Reading the interface between a nanobody and YxiS

A phenylalanine juts from a helix of YxiS, a protein from Bacillales, and several side chains of the starting nanobody gather around its ring. Every structure and outcome here reflects how a prediction model sees the interface, and none comes from an experiment.

The target sequence is: MEFKNIDEQIIQKYKEDETLMIRLFVQWCANHELDPQMLYKKAYPEQIENAALKEVIDSDDGFEELFIDNETMLDVLQLFGNEDLAFIVADEIEKLPKGQ

The starting nanobody is: QLQLQESGPGLVKPSETLSLTCTVSGGFISSLFSFSGWIRQPPGKGLEWIGHILNGGSTRYNPSLENRVTISVDTSKNQFSLKLSSVTAADTAVYYCARRELGIASGHLTGTAYRGQGTLVTVSS

The predicted pose of the binder on its target:
């Protein structure tokens, strides 16, 4: 493994792709007082359980003070290929008070 | 300020592999993660997403192309590349490299998108 500058080392630390996407989604839900397990179930009703989602919710080591813009959250979900979850998030955004 | 520049042959013969490189310049990137990838625009048509790669090597490709596409990163050269195998005339397009970065500013997660100027690749005998 090549040594990189400090910024790249920080990026490497948070590079667990699925876990990071899930942590951002959970934080976005917290920004809006939404239940991430309920929304995830709406998007993937045939799945029994997402282990990464459960781990993130149980670990409580997320982004407590971070605000995630609605368009950024949709971007992230699309880039990871989570189109069904992106659709559910978009639907929730339409229900939010304007100015959030 | 980041800049992206495509390079590679503008003419490729049918059945061969189209190979492009994108060079990232303008300093080191500071972000939570980034997506590096490619889009193309065939003549007279809209933009078509080809695929992207995260810093850690995870890739996602357009399902219509996935059997023929490889995207890779060379961090030592600050470059990422596209290989599209078994090309036909339908692969003639302007190819753009693109990069998406997520970063934190003032307690907000924001995304910045970068795109090259594009390079025409013609598939022709």
């Amino acid at each position: 493994m090549e040594f990189k500058n400090i910024d790249e080392q920080i990026i490497q630390k948070y590079k667990e792709d699925e876990t990071l996407m899930i942590r951002l989604f959970v934080q976005w839900c917290a920004n809006h007082e939404l239940d991430p397990q309920m929304l995830y179930k709406k998007a993937y009703p045939e799945q029994i359980e997402n282990a990464a989602l459960k781990e993130v919710i149980d670990s409580d080591d997320g982004f407590e003070e971070l605000f995630i813009d609605n368009e950024t959250m949709l971007d992230v979900l699309q880039l990871f290929g989570n189109e069904d979850l992106a659709f559910i998030v978009a639907d929730e955004i339409e229900k939010l008070p304007k100015g959030q | 300020q980041l800049q992206l520049q495509e390079s590679g042959p503008g003419l490729v013969k049918p059945s061969e592999t189209l190979s492009l490189t994108c060079t990232v310049s303008g300093g080191f990137i500071s972000s939570l993660f980034s997506f590096s990838g490619w889009i193309r625009q065939p003549p007279g048509k809209g933009l078509e997403w080809i695929g992207h790669i995260l810093n850690g090597g995870s890739t996602r490709y357009n399902p219509s192309l996935e059997n023929r596409v490889t995207i890779s990163v060379d961090t030592s050269k600050n470059q990422f590349s596209l290989k599209l195998s078994s090309v036909t005339a339908a692969d003639t397009a302007v190819y753009y490299c693109a990069r998406r970065e997520l970063g934190i500013a003032s307690g907000h997660l924001t995304g910045t998108a970068y795109r090259g100027q594009g390079t025409l690749v013609t598939v022709s005998s």

Residues are numbered sequentially along each chain, not by an antibody scheme, and the target's phenylalanine is F80. Each round mutates the template, meaning the best nanobody so far, and is compared with it.

What does L54->F + G56->N do in CDR2, where L54 rests against target D17 and F80 and G56 has no steady partner? Predicted binding stays about the same, so the template stands. The nanobody shifts, with F54 meeting target L79 and F80 and N56 still free. Contacts gained and lost elsewhere may cancel out.

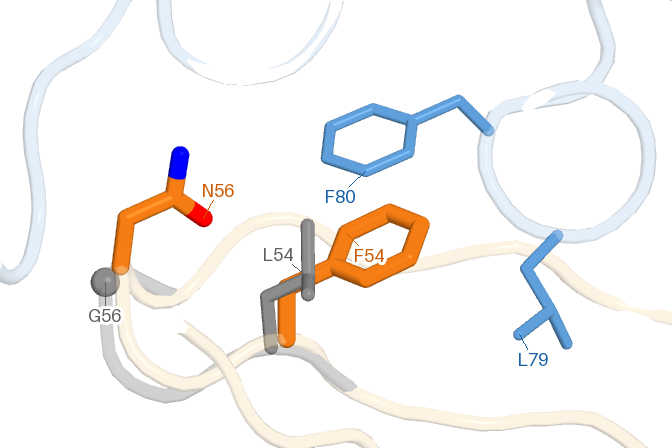
L54->F + G56->N near target L79 and F80, with old side chains in gray overlaid on the new pose, new ones in orange and target residues in blue. Each close-up shows one of several predicted models, with close polar atoms joined by dashes; the text goes by what most predictions agree on, which may be fewer bonds.

In CDR3, G107 forms a backbone hydrogen bond with target F67. How does L54->K + G107->I fare, changing both that glycine and the leucine beside target D17 and F80? It is a far poorer predicted binder, with no reliable placement on the target. Lysine may suit the aromatic neighbor badly, or branched isoleucine may strain the loop.

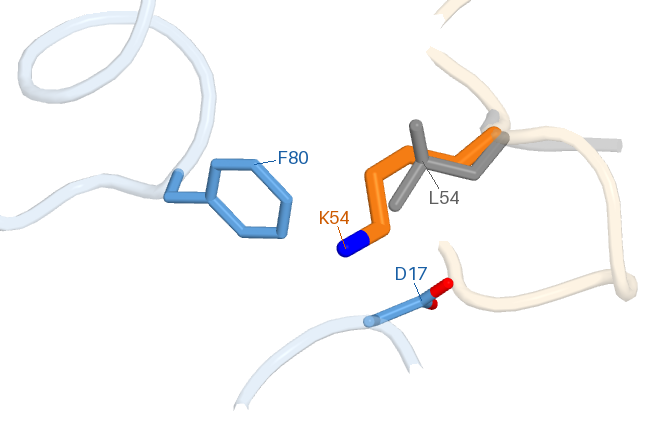
L54->K overlaid on the template's pose, beside target D17 and F80.

What about G107->V + H108->L, where H108 lies against the same target F67 that G107 bonds to? The modelled interaction gets much weaker, and no dependable pose emerges. Valine may hinder the backbone pairing, while leucine lacks the flat ring that histidine offers a phenylalanine.

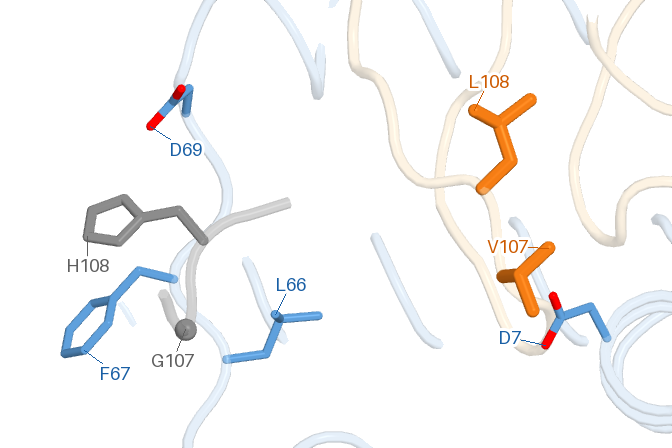
G107->V + H108->L overlaid on the template's pose, with target D7, L66, F67 and D69.

In CDR1, F35 covers target L79 and F80. What follows from F35->D + G107->P, which also alters the partner of target F67? The pair is predicted to weaken binding greatly, leaving the pose uncertain. Either could be responsible: aspartate brings charge to a greasy patch, and proline has no backbone NH to donate.

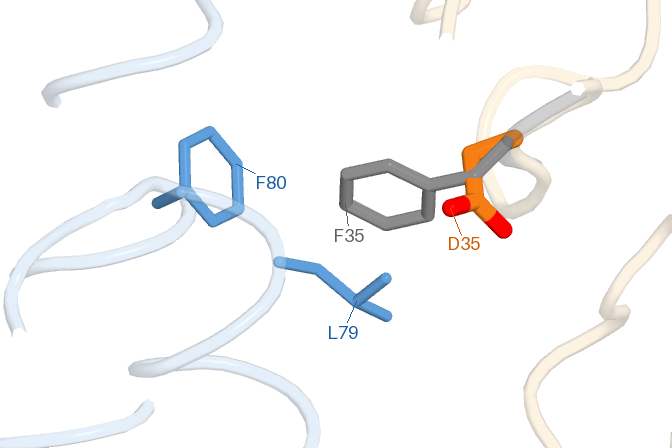
F35->D overlaid on the template's pose, with target L79 and F80.

Does shape alone matter in L32->I + L54->I, where L32 only grazes target I11 and L20, and L54 touches target D17 and F80? The modelled interaction gets stronger, and this becomes the template. I32 reaches target L24, I54 stays on target F80, and binder N55 gains a hydrogen bond to target D17. The altered branching may seat the loops better, though neither mutation can be credited alone.

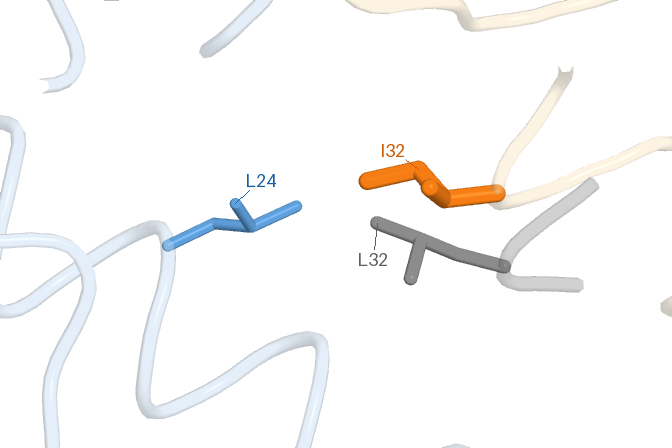
L32->I beside target L24.

F33 now nestles among target D17, L20, M21, L24 and F80, while G107 and H108 hold target F67. What happens with F33->R + G107->W + H108->I? A much weaker binder is expected, and its position is unresolved. Charge in a largely hydrophobic hollow and added bulk in CDR3 are both plausible causes.

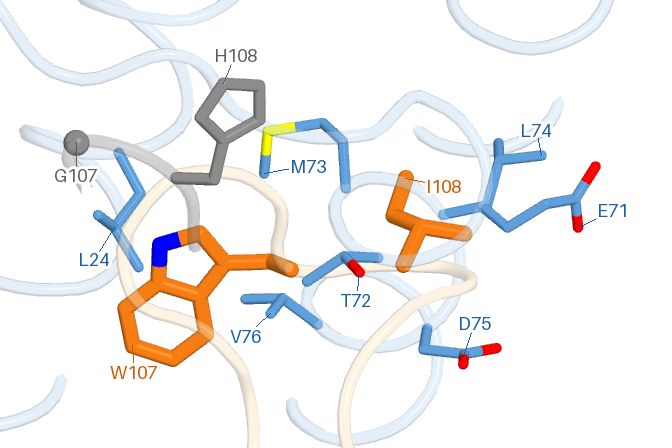
G107->W + H108->I overlaid on the template's pose, with target residues including L24, T72, D75 and V76.

How do the conservative mutations I54->V + I104->L compare, given that I54 touches target F80 and I104 touches target L66? They are predicted to weaken binding. V54 meets target D17 and F80, but L104 only skims target L66 and binder N55 loses its hydrogen bond. New CDR3 contacts with target D69 and T72 apparently do not compensate.

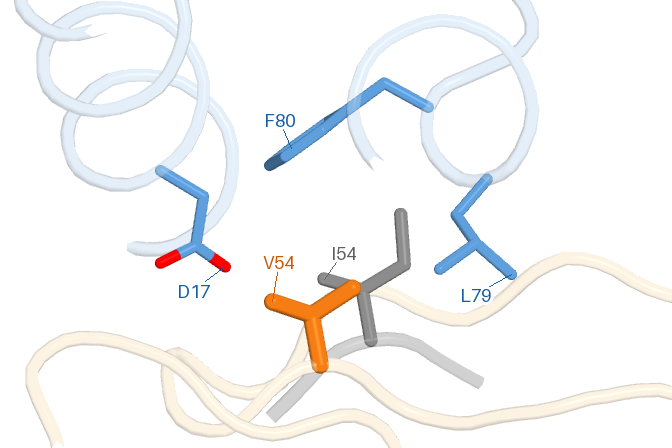
I54->V with target D17, L79 and F80.

I32 leans on target L24, F35 on target L79 and F80, and G107 pairs with target F67. Where does I32->W + F35->T + G107->M lead? It gives a poorer predicted binder. W32 finds no lasting partner and T35 keeps only target L79, so lost CDR1 packing is a likely cause. M107 retains the backbone bond and touches target E65, showing that this pairing can form without glycine.

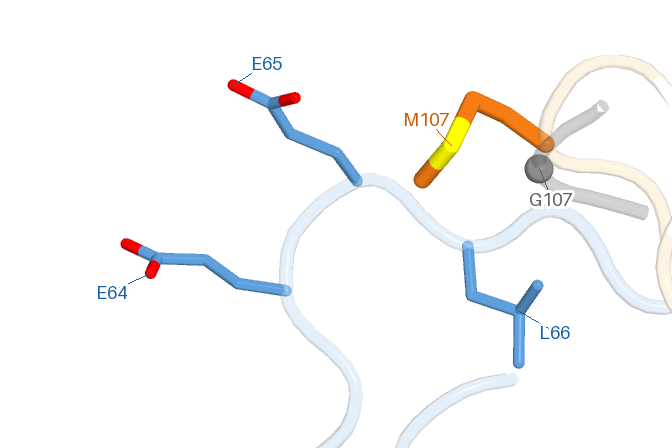
G107->M with target E64, E65 and L66.

What does an extra methyl group do in S58->T, where the serine touches target Y14? Predicted binding is essentially unchanged, and the template keeps serine. T58 meets the same tyrosine, so the methyl seems to add little.

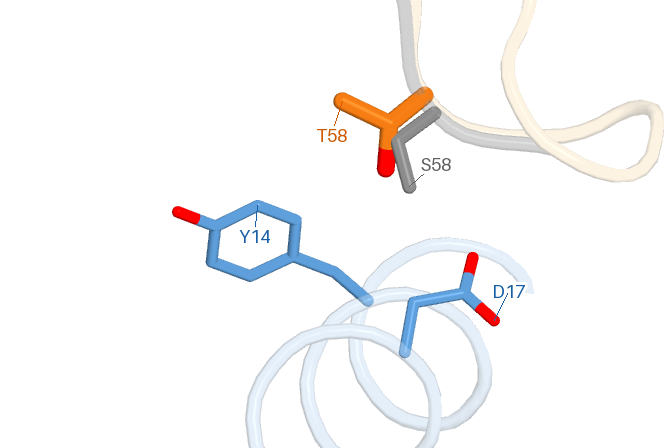
S58->T with target Y14 and D17.

And G111->S, at a CDR3 glycine that just brushes target T72? This mutation is predicted to strengthen binding and is carried forward. S111 lightly touches target T72 and D75, while binder F33 loses target L24 and binder N55 loses its bond to target D17. A hydroxyl may suit the polar surroundings, but these contacts do not clearly explain the gain.

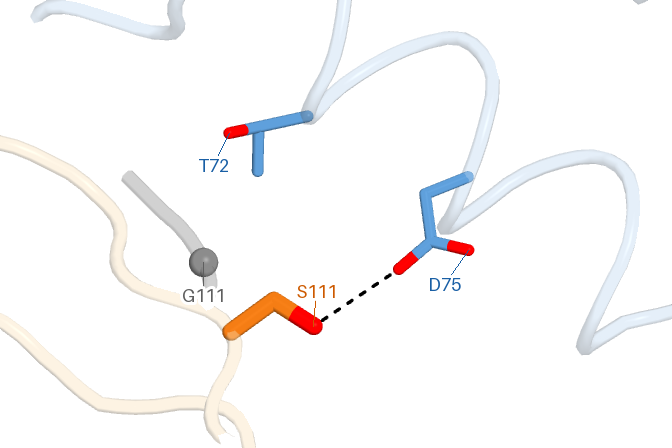
G111->S with target T72 and D75.

What comes of F35->Y + H108->G, which changes the ring on target L79 and F80 and the ring on target F67? The modelled interaction becomes far weaker, with no trustworthy pose. The tyrosine hydroxyl may be hard to bury, and glycine removes a packing surface while probably loosening the loop.

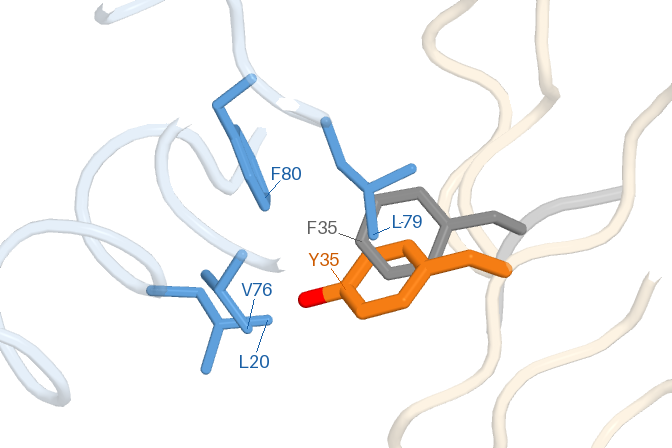
F35->Y with target L20, V76, L79 and F80.

I54 sits against target F80, and A105 has no regular contact. How does I54->L + A105->S turn out? It is a better predicted binder and becomes the template. L54 still touches target F80, and S105 comes just within reach of target D7. Serine may suit that acidic neighbor, though such small contact changes leave the reason unclear.

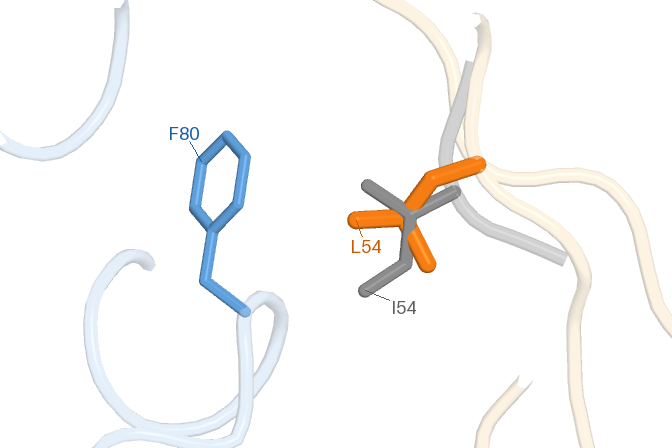
I54->L beside target F80, with the old binder overlaid on the new pose.

In CDR1, S30 now grazes target I11, I32 touches target I11 and Y14, and F33 touches target L20 and F80. What does S30->I + I32->L + F33->Y bring? A stronger binder is expected, and all three mutations join the template. I30 lies against target E8 and I11. L32 adds target L20 and a backbone hydrogen bond with target E16, which Y33 also reaches while keeping the old ring's partners. Broader coverage by the whole loop probably helps.

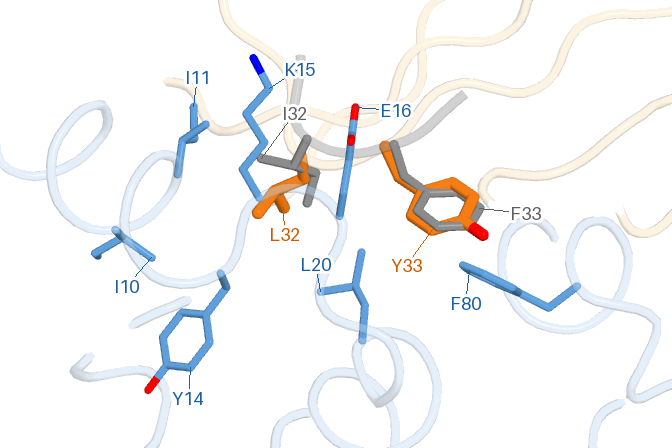
I32->L + F33->Y with target residues including I11, Y14, E16, L20 and F80.

How do aromatics fare in L102->W + I104->Y, where L102 contacts target V76 and I104 sits among target D7, I10, I11 and L66? They are predicted to weaken binding sharply, and the nanobody cannot be placed with confidence. One or both rings may be too large for the available space.

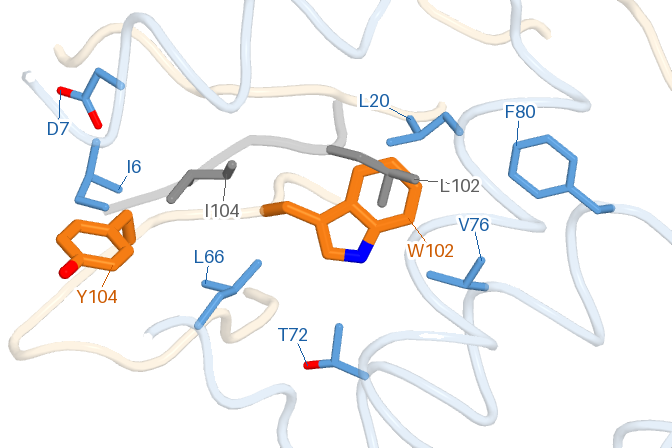
L102->W + I104->Y with target residues including D7, L66, T72 and V76.

L32 touches target I11, Y14 and L20 and bonds to target E16, while the backbone of S106 bonds to target D7. What is the effect of L32->N + S106->R? The modelled interaction holds about level, and the template stays. Neither new residue keeps a steady contact, but the nanobody shifts so that its Y33, L54 and G56 engage target D17, perhaps offsetting the losses.

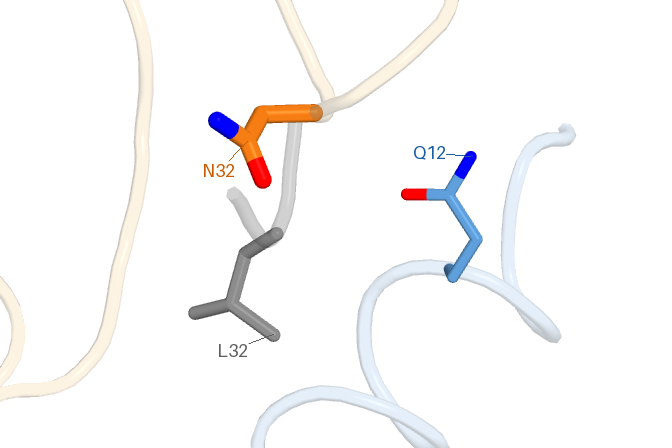
L32->N near target Q12, with the old binder overlaid on the new pose.

What if a ring moves from CDR1 to CDR2 through Y33->I + L54->F, where Y33 touches target E16, L20 and F80 and L54 touches target F80? The result is a far poorer predicted binder. In a shifted pose, I33 meets target Y14 and L20, F54 meets target D17, L20 and F80, and binder L32 loses its backbone bond and some packing. Since F54 is tolerated in the first round, losing the ring at 33 is the likelier cause, though it is not tested alone.

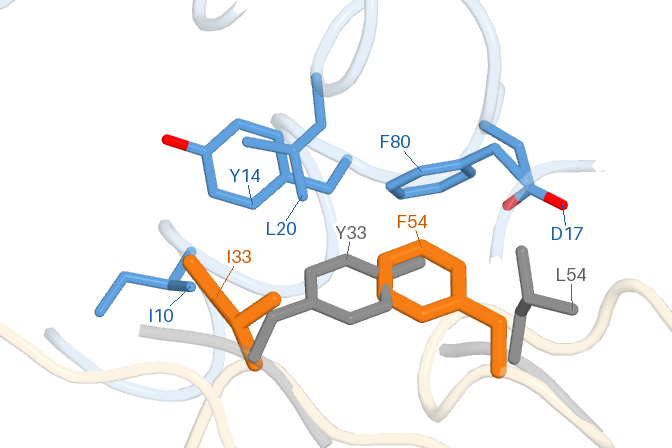
Y33->I + L54->F with target I10, Y14, D17, L20 and F80, with the old binder overlaid on the new pose.

The best design is the template from round thirteen, a far better predicted binder than the start. With positions 32 and 54 back at leucine, it differs by S30->I + F33->Y + A105->S + G111->S.

Its sequence is: QLQLQESGPGLVKPSETLSLTCTVSGGFIISLYSFSGWIRQPPGKGLEWIGHILNGGSTRYNPSLENRVTISVDTSKNQFSLKLSSVTAADTAVYYCARRELGISSGHLTSTAYRGQGTLVTVSS

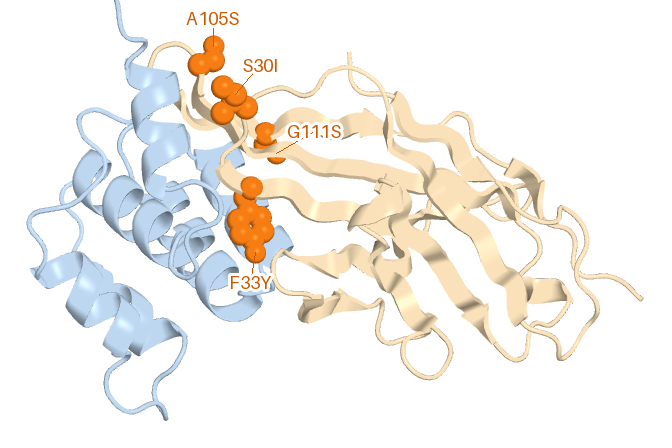
The whole final complex, with the target in pale blue, the binder in pale orange and side chains that differ from the start as orange spheres.

So what does YxiS want from a binder? The predictions favor hydrophobic cover over target L20, L79 and F80, supplied by an aromatic ring at binder position 33, phenylalanine at 35 and leucine or isoleucine at 54. Binder I30 and L32 extend that cover to target I11 and Y14, although position 32 seems more forgiving. In CDR3, they favor aliphatic side chains at 102 and 104, with G107, H108 and L109 lying along target F67 and pairing with its backbone. Polar residues complete the modelled interface: binder R100 and R60, never varied here, form salt bridges with target D75 and E83 respectively, and binder S111 hydrogen bonds to target D75 in the best design.

The predictions disfavor variants that put charge at binder positions 33, 35 or 54, remove the rings at 33, 35 or 108, add large aromatics at 102 and 104, or replace G107. These warnings all come from combined mutations, so the blame on any single position remains an inference.